Researcher: The target is a response regulator receiver domain-containing protein.

Target sequence: MPRVLIADDDPVMRMLLTAVVDNDPALELVGAAEDAPQAVELARQHGPDVVLLDVEMPGGGGPHAAREIKRLSPTTRVLALSAHATGEQRDAMETAGADGYVVKGTPPAEVAKALRGH

Starting binder: MSIEERLERILQEFKREFRGMDPESRKVFEKIEFKFEIVISVLKNELSPKKKKKLKKSAKKLIELIKKKSKDFSPGFQDQLDRAKKALDEVD

Modeller: All structures and outcomes here are computed predictions, not experimental measurements.

Researcher: The first candidate puts isoleucine in place of Lys61, a residue on the binder's third helix with no steady target contact. What happens?

Modeller: The calculation favors it, making this the best design so far. Ile61 rests against target Val12, probably adding a small hydrophobic contact that lysine does not sustain.

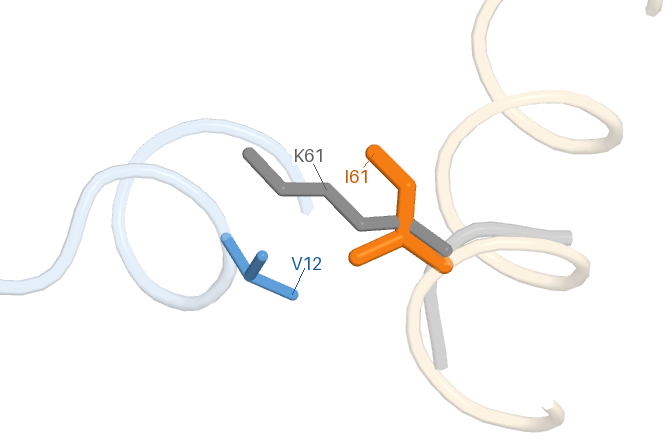
Isoleucine (orange) in place of Lys61 (gray), with target Val12 (blue). In every panel, a dashed line is a polar contact in that particular model; only those that persist from model to model count as bonds in the text.

Researcher: Next come tyrosine in place of Phe34, threonine in place of Ile38 and methionine in place of Leu55. On helix 2, Phe34 touches target Met13, Leu81, Lys104 and Gly105, and Ile38 touches target Leu16 and Pro108. On helix 3, Leu55 grazes target Met15 and Leu16.

Modeller: The set is strongly disfavored and dropped. No reliable binding arrangement emerges. Adding hydroxyl groups to a largely nonpolar contact may be costly, but no single change can be blamed.

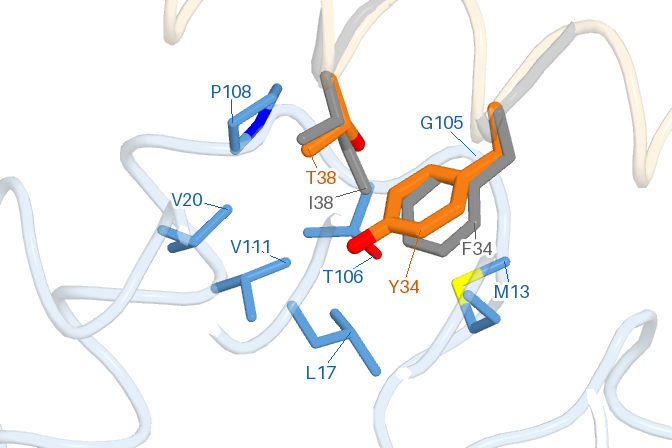
Tyrosine in place of Phe34 and threonine in place of Ile38, overlaid on the earlier pose near target Met13, Val20 and Pro108.

Researcher: What about arginine in place of Lys35, isoleucine in place of Val39 and glutamine in place of Ile61? Lys35 forms a salt bridge with target Asp10 and touches target Met13 and Leu16. Val39 meets target Leu16, and Ile61 target Val12.

Modeller: This is predicted to be very damaging and is discarded. The binder's placement becomes uncertain. Arginine keeps the charge, so its different shape or either accompanying change could be responsible.

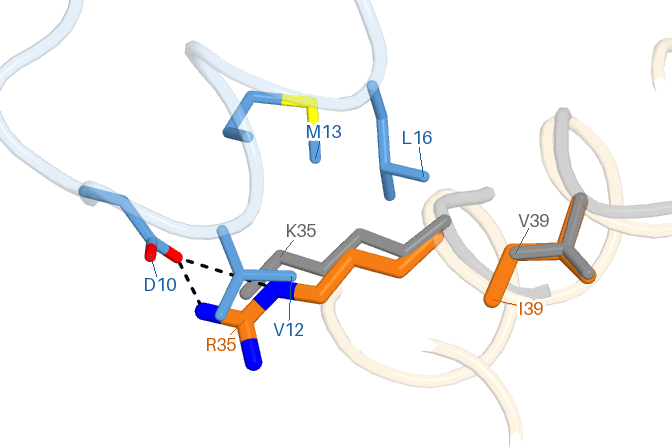
Arginine in place of Lys35 and isoleucine in place of Val39, with target Asp10, Met13 and Leu16.

Researcher: And glutamine in place of Lys54, which lies against target Met15 from helix 3?

Modeller: It is predicted to be tolerated, without gain, so lysine stays. Glutamine also touches that methionine, suggesting the contact needs no charge.

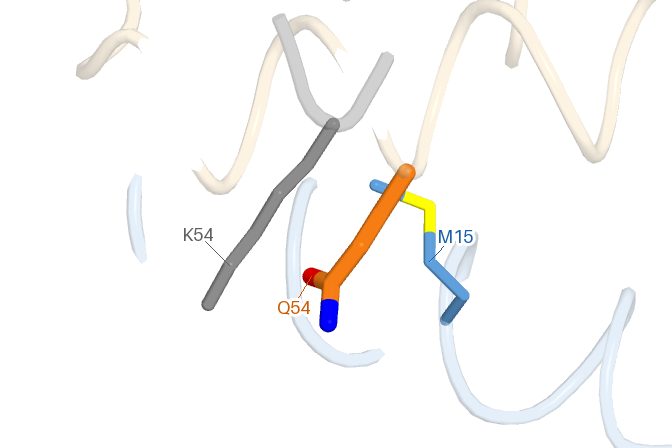
Glutamine in place of Lys54, beside target Met15.

Researcher: What about just asparagine in place of Lys35, the partner of target Asp10?

Modeller: The calculation strongly disfavors it, and lysine stays. The complex has no dependable geometry. Short, neutral asparagine probably supplies neither the salt bridge nor lysine's long nonpolar stem against target Met13 and Leu16.

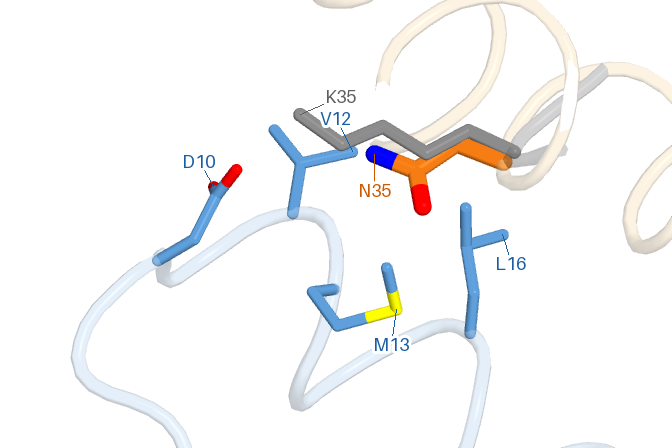
Asparagine in place of Lys35, with target Asp10, Met13 and Leu16.

Researcher: Suppose tyrosine goes in place of each of Lys35, Asn45 and Lys54. Their target partners include Asp10, Asn23 and Met15, respectively.

Modeller: That is predicted to be damaging and is not kept. The new contacts cannot be placed with confidence. Losing the salt bridge is a plausible cause, though the other rings may contribute.

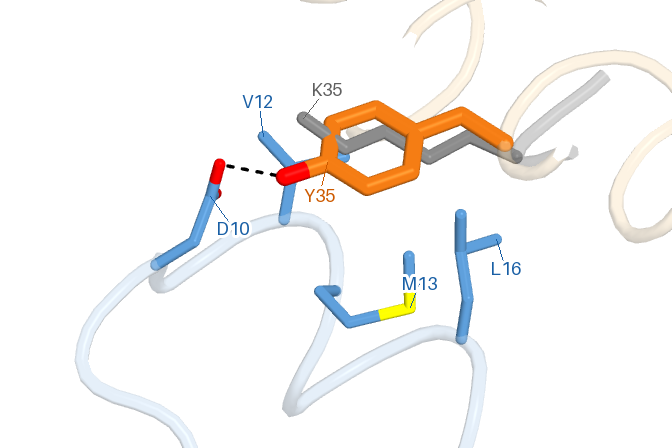
Tyrosine in place of Lys35, with target Asp10, Met13 and Leu16.

Researcher: How does tyrosine in place of Ser41 fare? This helix 2 serine touches target Pro108.

Modeller: It is predicted to be advantageous and is carried forward. Tyr41 covers target Pro108 and Ala109, while binder Glu37 gains target Pro108 and binder Ile38 gains target Val20. Aromatic rings often pack well against proline, which may explain the benefit.

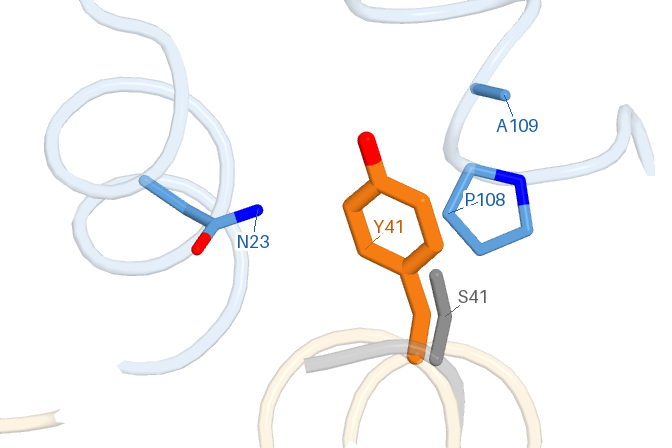
Tyrosine in place of Ser41, with target Asn23, Pro108 and Ala109.

Researcher: Now take threonine in place of Lys31, leucine in place of Val42 and alanine in place of Ser58. Lys31 forms a salt bridge with target Glu56 and touches target Ala83. Val42 meets target Ala19, and Ser58 skims target Val12, Met15 and Leu16.

Modeller: The calculation favors the trio, and all three join the best design so far. Leu42 reaches target Asn23 as well as Ala19, Thr31 brushes target Met13, Ala83 and Lys104, and Ala58 keeps serine's faint contacts. Binder Lys51 loses its salt bridge to target Asp22, and binder Ile38 loses target Val20. Leucine's longer reach may help offset the lost bridges, but its share is not isolated.

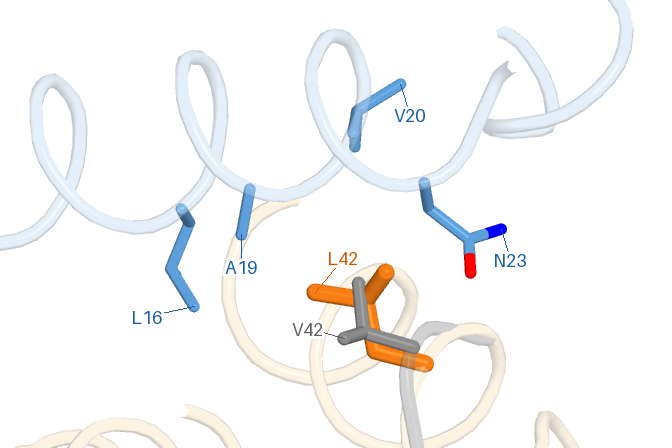
Leucine in place of Val42, with target Ala19, Val20 and Asn23.

Researcher: What of isoleucine in place of Ala87, on helix 4, with no lasting target contact?

Modeller: The prediction is neutral, so alanine remains. Isoleucine makes no steady contact either, presumably being too far away.

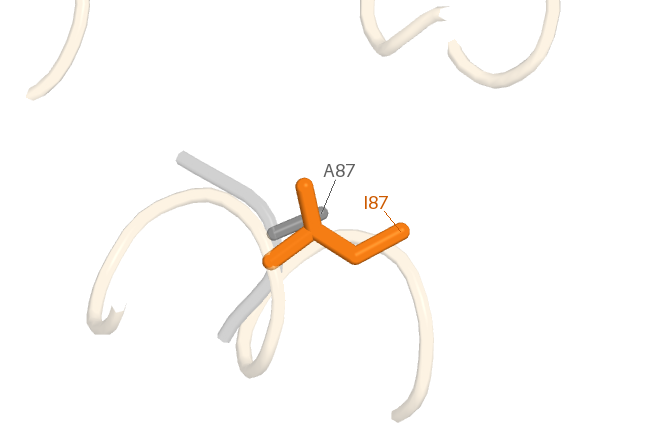
Isoleucine in place of Ala87, with no target residue nearby.

Researcher: Consider tryptophan in place of Ile38 and methionine in place of Leu42. Ile38 touches target Leu16 and Pro108, and Leu42 target Ala19 and Asn23.

Modeller: The pair is disfavored by the calculation and set aside. Trp38 touches target Leu16, Leu17, Val20, Thr106, Pro108 and Val111, and hydrogen bonds to the Thr106 backbone. Met42 shifts to target Leu16 and Pro108. However, binder Phe34 loses target Leu81 and Val111, and binder Tyr41 loses target Ala109. The bulky ring may gain its contacts at its neighbours' expense, although methionine could also matter.

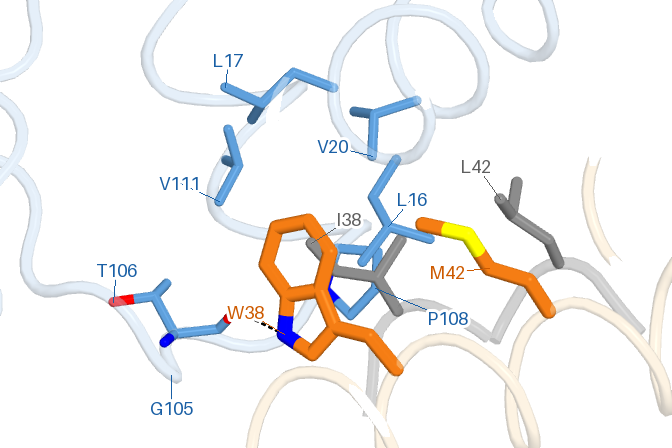
Tryptophan in place of Ile38 and methionine in place of Leu42, with target Leu16, Thr106 and Pro108.

Researcher: What about arginine in place of Glu30, leucine in place of Tyr41 and lysine in place of Leu42? Glu30 hydrogen bonds to target His84, Tyr41 covers target Pro108 and Ala109, and Leu42 meets target Ala19 and Asn23.

Modeller: Predicted to be severely damaging, this candidate is dropped. Without a trustworthy model of the complex, I can only suspect the lost ring, the lost hydrogen bond or the added positive charges.

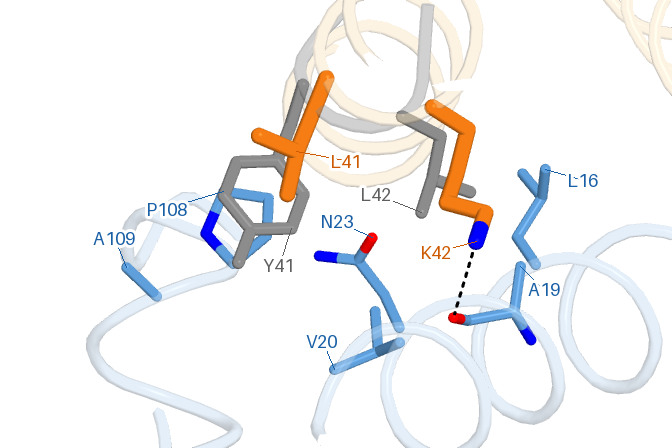
Lysine in place of Leu42 and leucine in place of Tyr41, with target Ala19, Asn23 and Pro108.

Researcher: And glycine in place of Ala59, on helix 3, which has no regular target partner?

Modeller: It is predicted to be tolerated, but brings no advantage and is not adopted. Glycine gains no contact, and its usual tendency to loosen helices has no evident cost here.

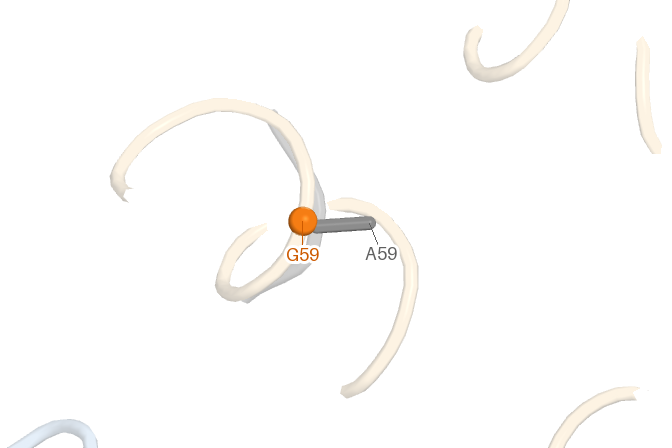
Glycine in place of Ala59, with no target residue nearby.

Researcher: Another candidate has valine in place of both Glu30 and Lys35, plus methionine in place of Ile38. The originals meet target His84, Asp10 and Leu16, respectively, among other contacts.

Modeller: The calculation heavily disfavors it, so nothing is kept. Val30 touches target Lys104, Val35 retains target Met13 and Leu16, and Met38 spreads over target Leu16, Leu17, Val20 and Pro108. The bonds to target His84 and Asp10 are gone, suggesting that nonpolar packing does not replace them, though the three effects cannot be separated.

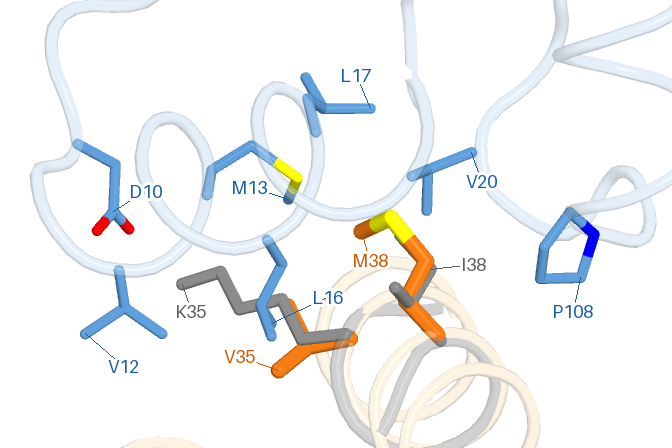
Methionine in place of Ile38 and valine in place of Lys35, with target Asp10, Leu16 and Pro108.

Researcher: What follows from leucine in place of Phe14 and alanine in place of Asn45? Phe14, on helix 1, has no steady target contact, while Asn45, in a loop, touches target Asn23.

Modeller: Together they are predicted to be advantageous, and both are kept. Ala45 only grazes target Asn23, binder Phe34 gains target Leu17, and binder Leu62 loses target Val12. The helices may settle differently, but these contacts offer no clear explanation.

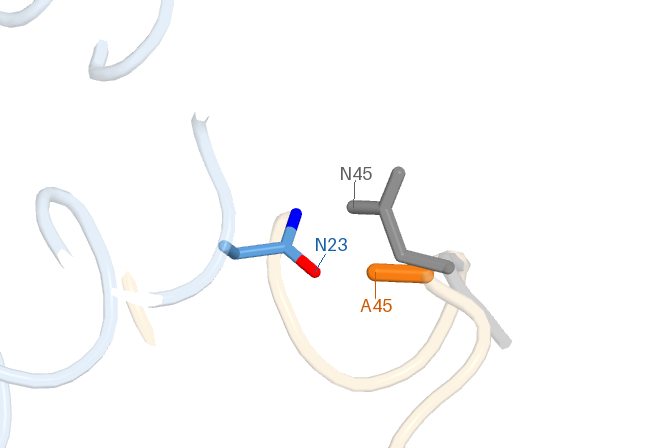
Alanine in place of Asn45, beside target Asn23.

Researcher: How about lysine in place of Glu64, on helix 3, without a stable target contact?

Modeller: The calculation is indifferent, so glutamate stays. Lys64 finds no partner, though binder Ile61 registers against target Val12 again. The reversed charge is probably too distant to matter.

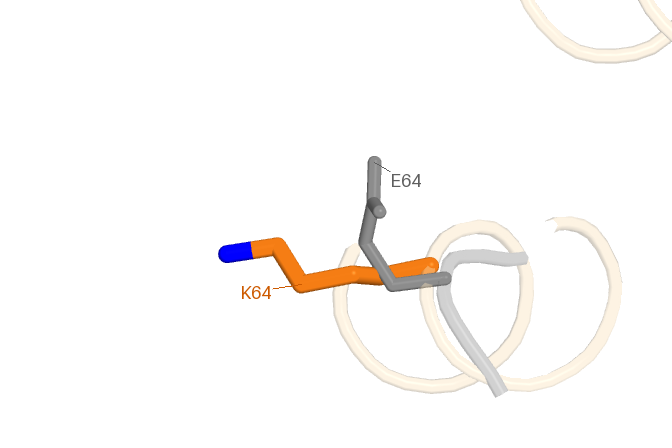
Lysine in place of Glu64, with no target residue nearby.

Researcher: And glutamine in place of Phe34? The ring now touches target Met13, Leu17, Leu81, Lys104, Gly105 and Val111.

Modeller: That is predicted to be damaging, and phenylalanine stays. Gln34 retains only target Met13 and Lys104, and binder Leu42 loses target Asn23. A flexible polar amide probably fills this hydrophobic site less well than a ring.

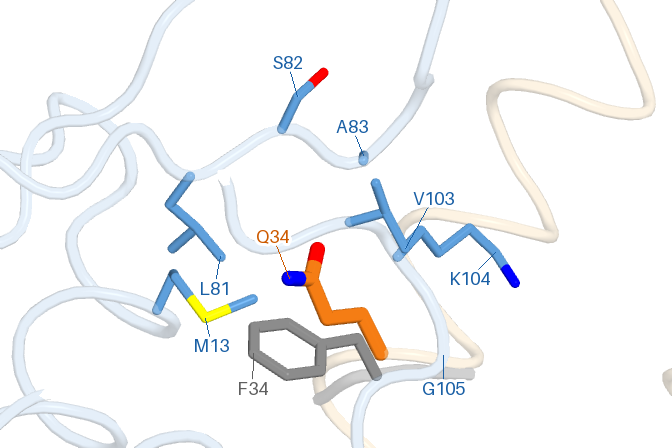
Glutamine in place of Phe34, with target Met13, Leu81 and Lys104.

Researcher: What about alanine in place of Glu33, on helix 2, which makes no sustained target contact?

Modeller: It is favored by the calculation and kept. Ala33 has no steady partner either, while binder Lys35 gains target Val12. Alanine may stabilize the helix, but direct contacts do not explain the result.

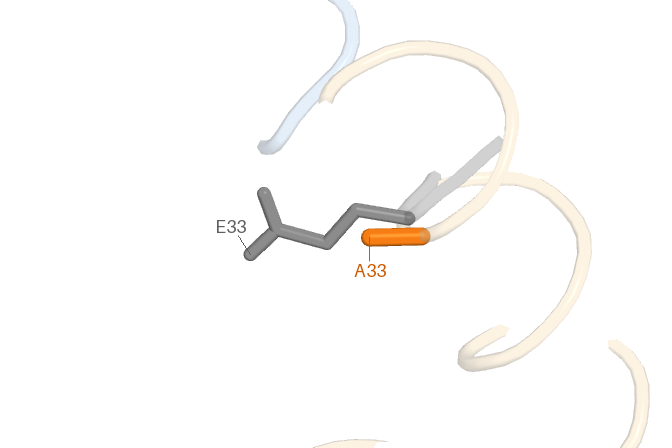
Alanine in place of Glu33, with no target residue nearby.

Researcher: Which design is best overall?

Modeller: That candidate, which the calculation favors greatly over the start, with a confidently predicted interface. It carries Leu14, Thr31, Ala33, Tyr41, Leu42, Ala45, Ala58 and Ile61.

Its sequence: MSIEERLERILQELKREFRGMDPESRKVFETIAFKFEIVIYLLKAELSPKKKKKLKKAAKILIELIKKKSKDFSPGFQDQLDRAKKALDEVD

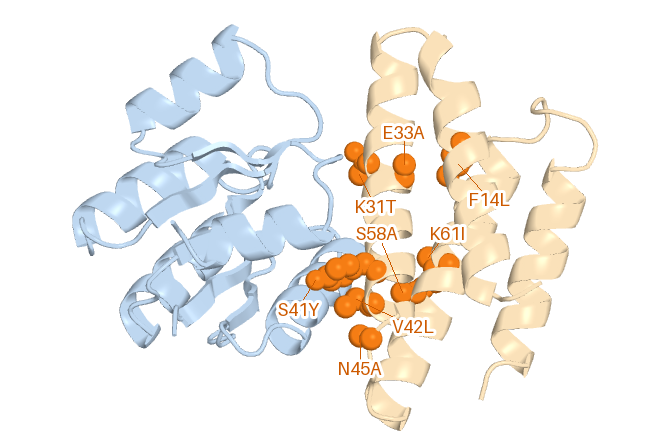
The final complex, with the target pale blue, the binder pale orange and the changed side chains as orange spheres.

Researcher: What does this target want from a binder?

Modeller: The predictions favor a largely hydrophobic face on helix 2. Binder Phe34 supplies a ring among target Met13, Leu81 and Val111, binder Ile38 and Val39 put moderate aliphatic bulk against target Leu16, and binder Leu42 reaches target Ala19, Val20 and Asn23. Binder Tyr41 adds a ring at target Pro108 and Ala109, and Ile61 on helix 3 covers target Val12.

They also favor lysine at binder position 35, paired with target Asp10. Binder Lys27 pairs with target Glu56, although no candidate tests its importance.

The predictions argue against replacing Lys35 or putting a polar amide at binder position 34. Less certainly, since those changes come in groups, they discourage enlarging Ile38 or making it polar, replacing Glu30, and placing a charge at binder position 42.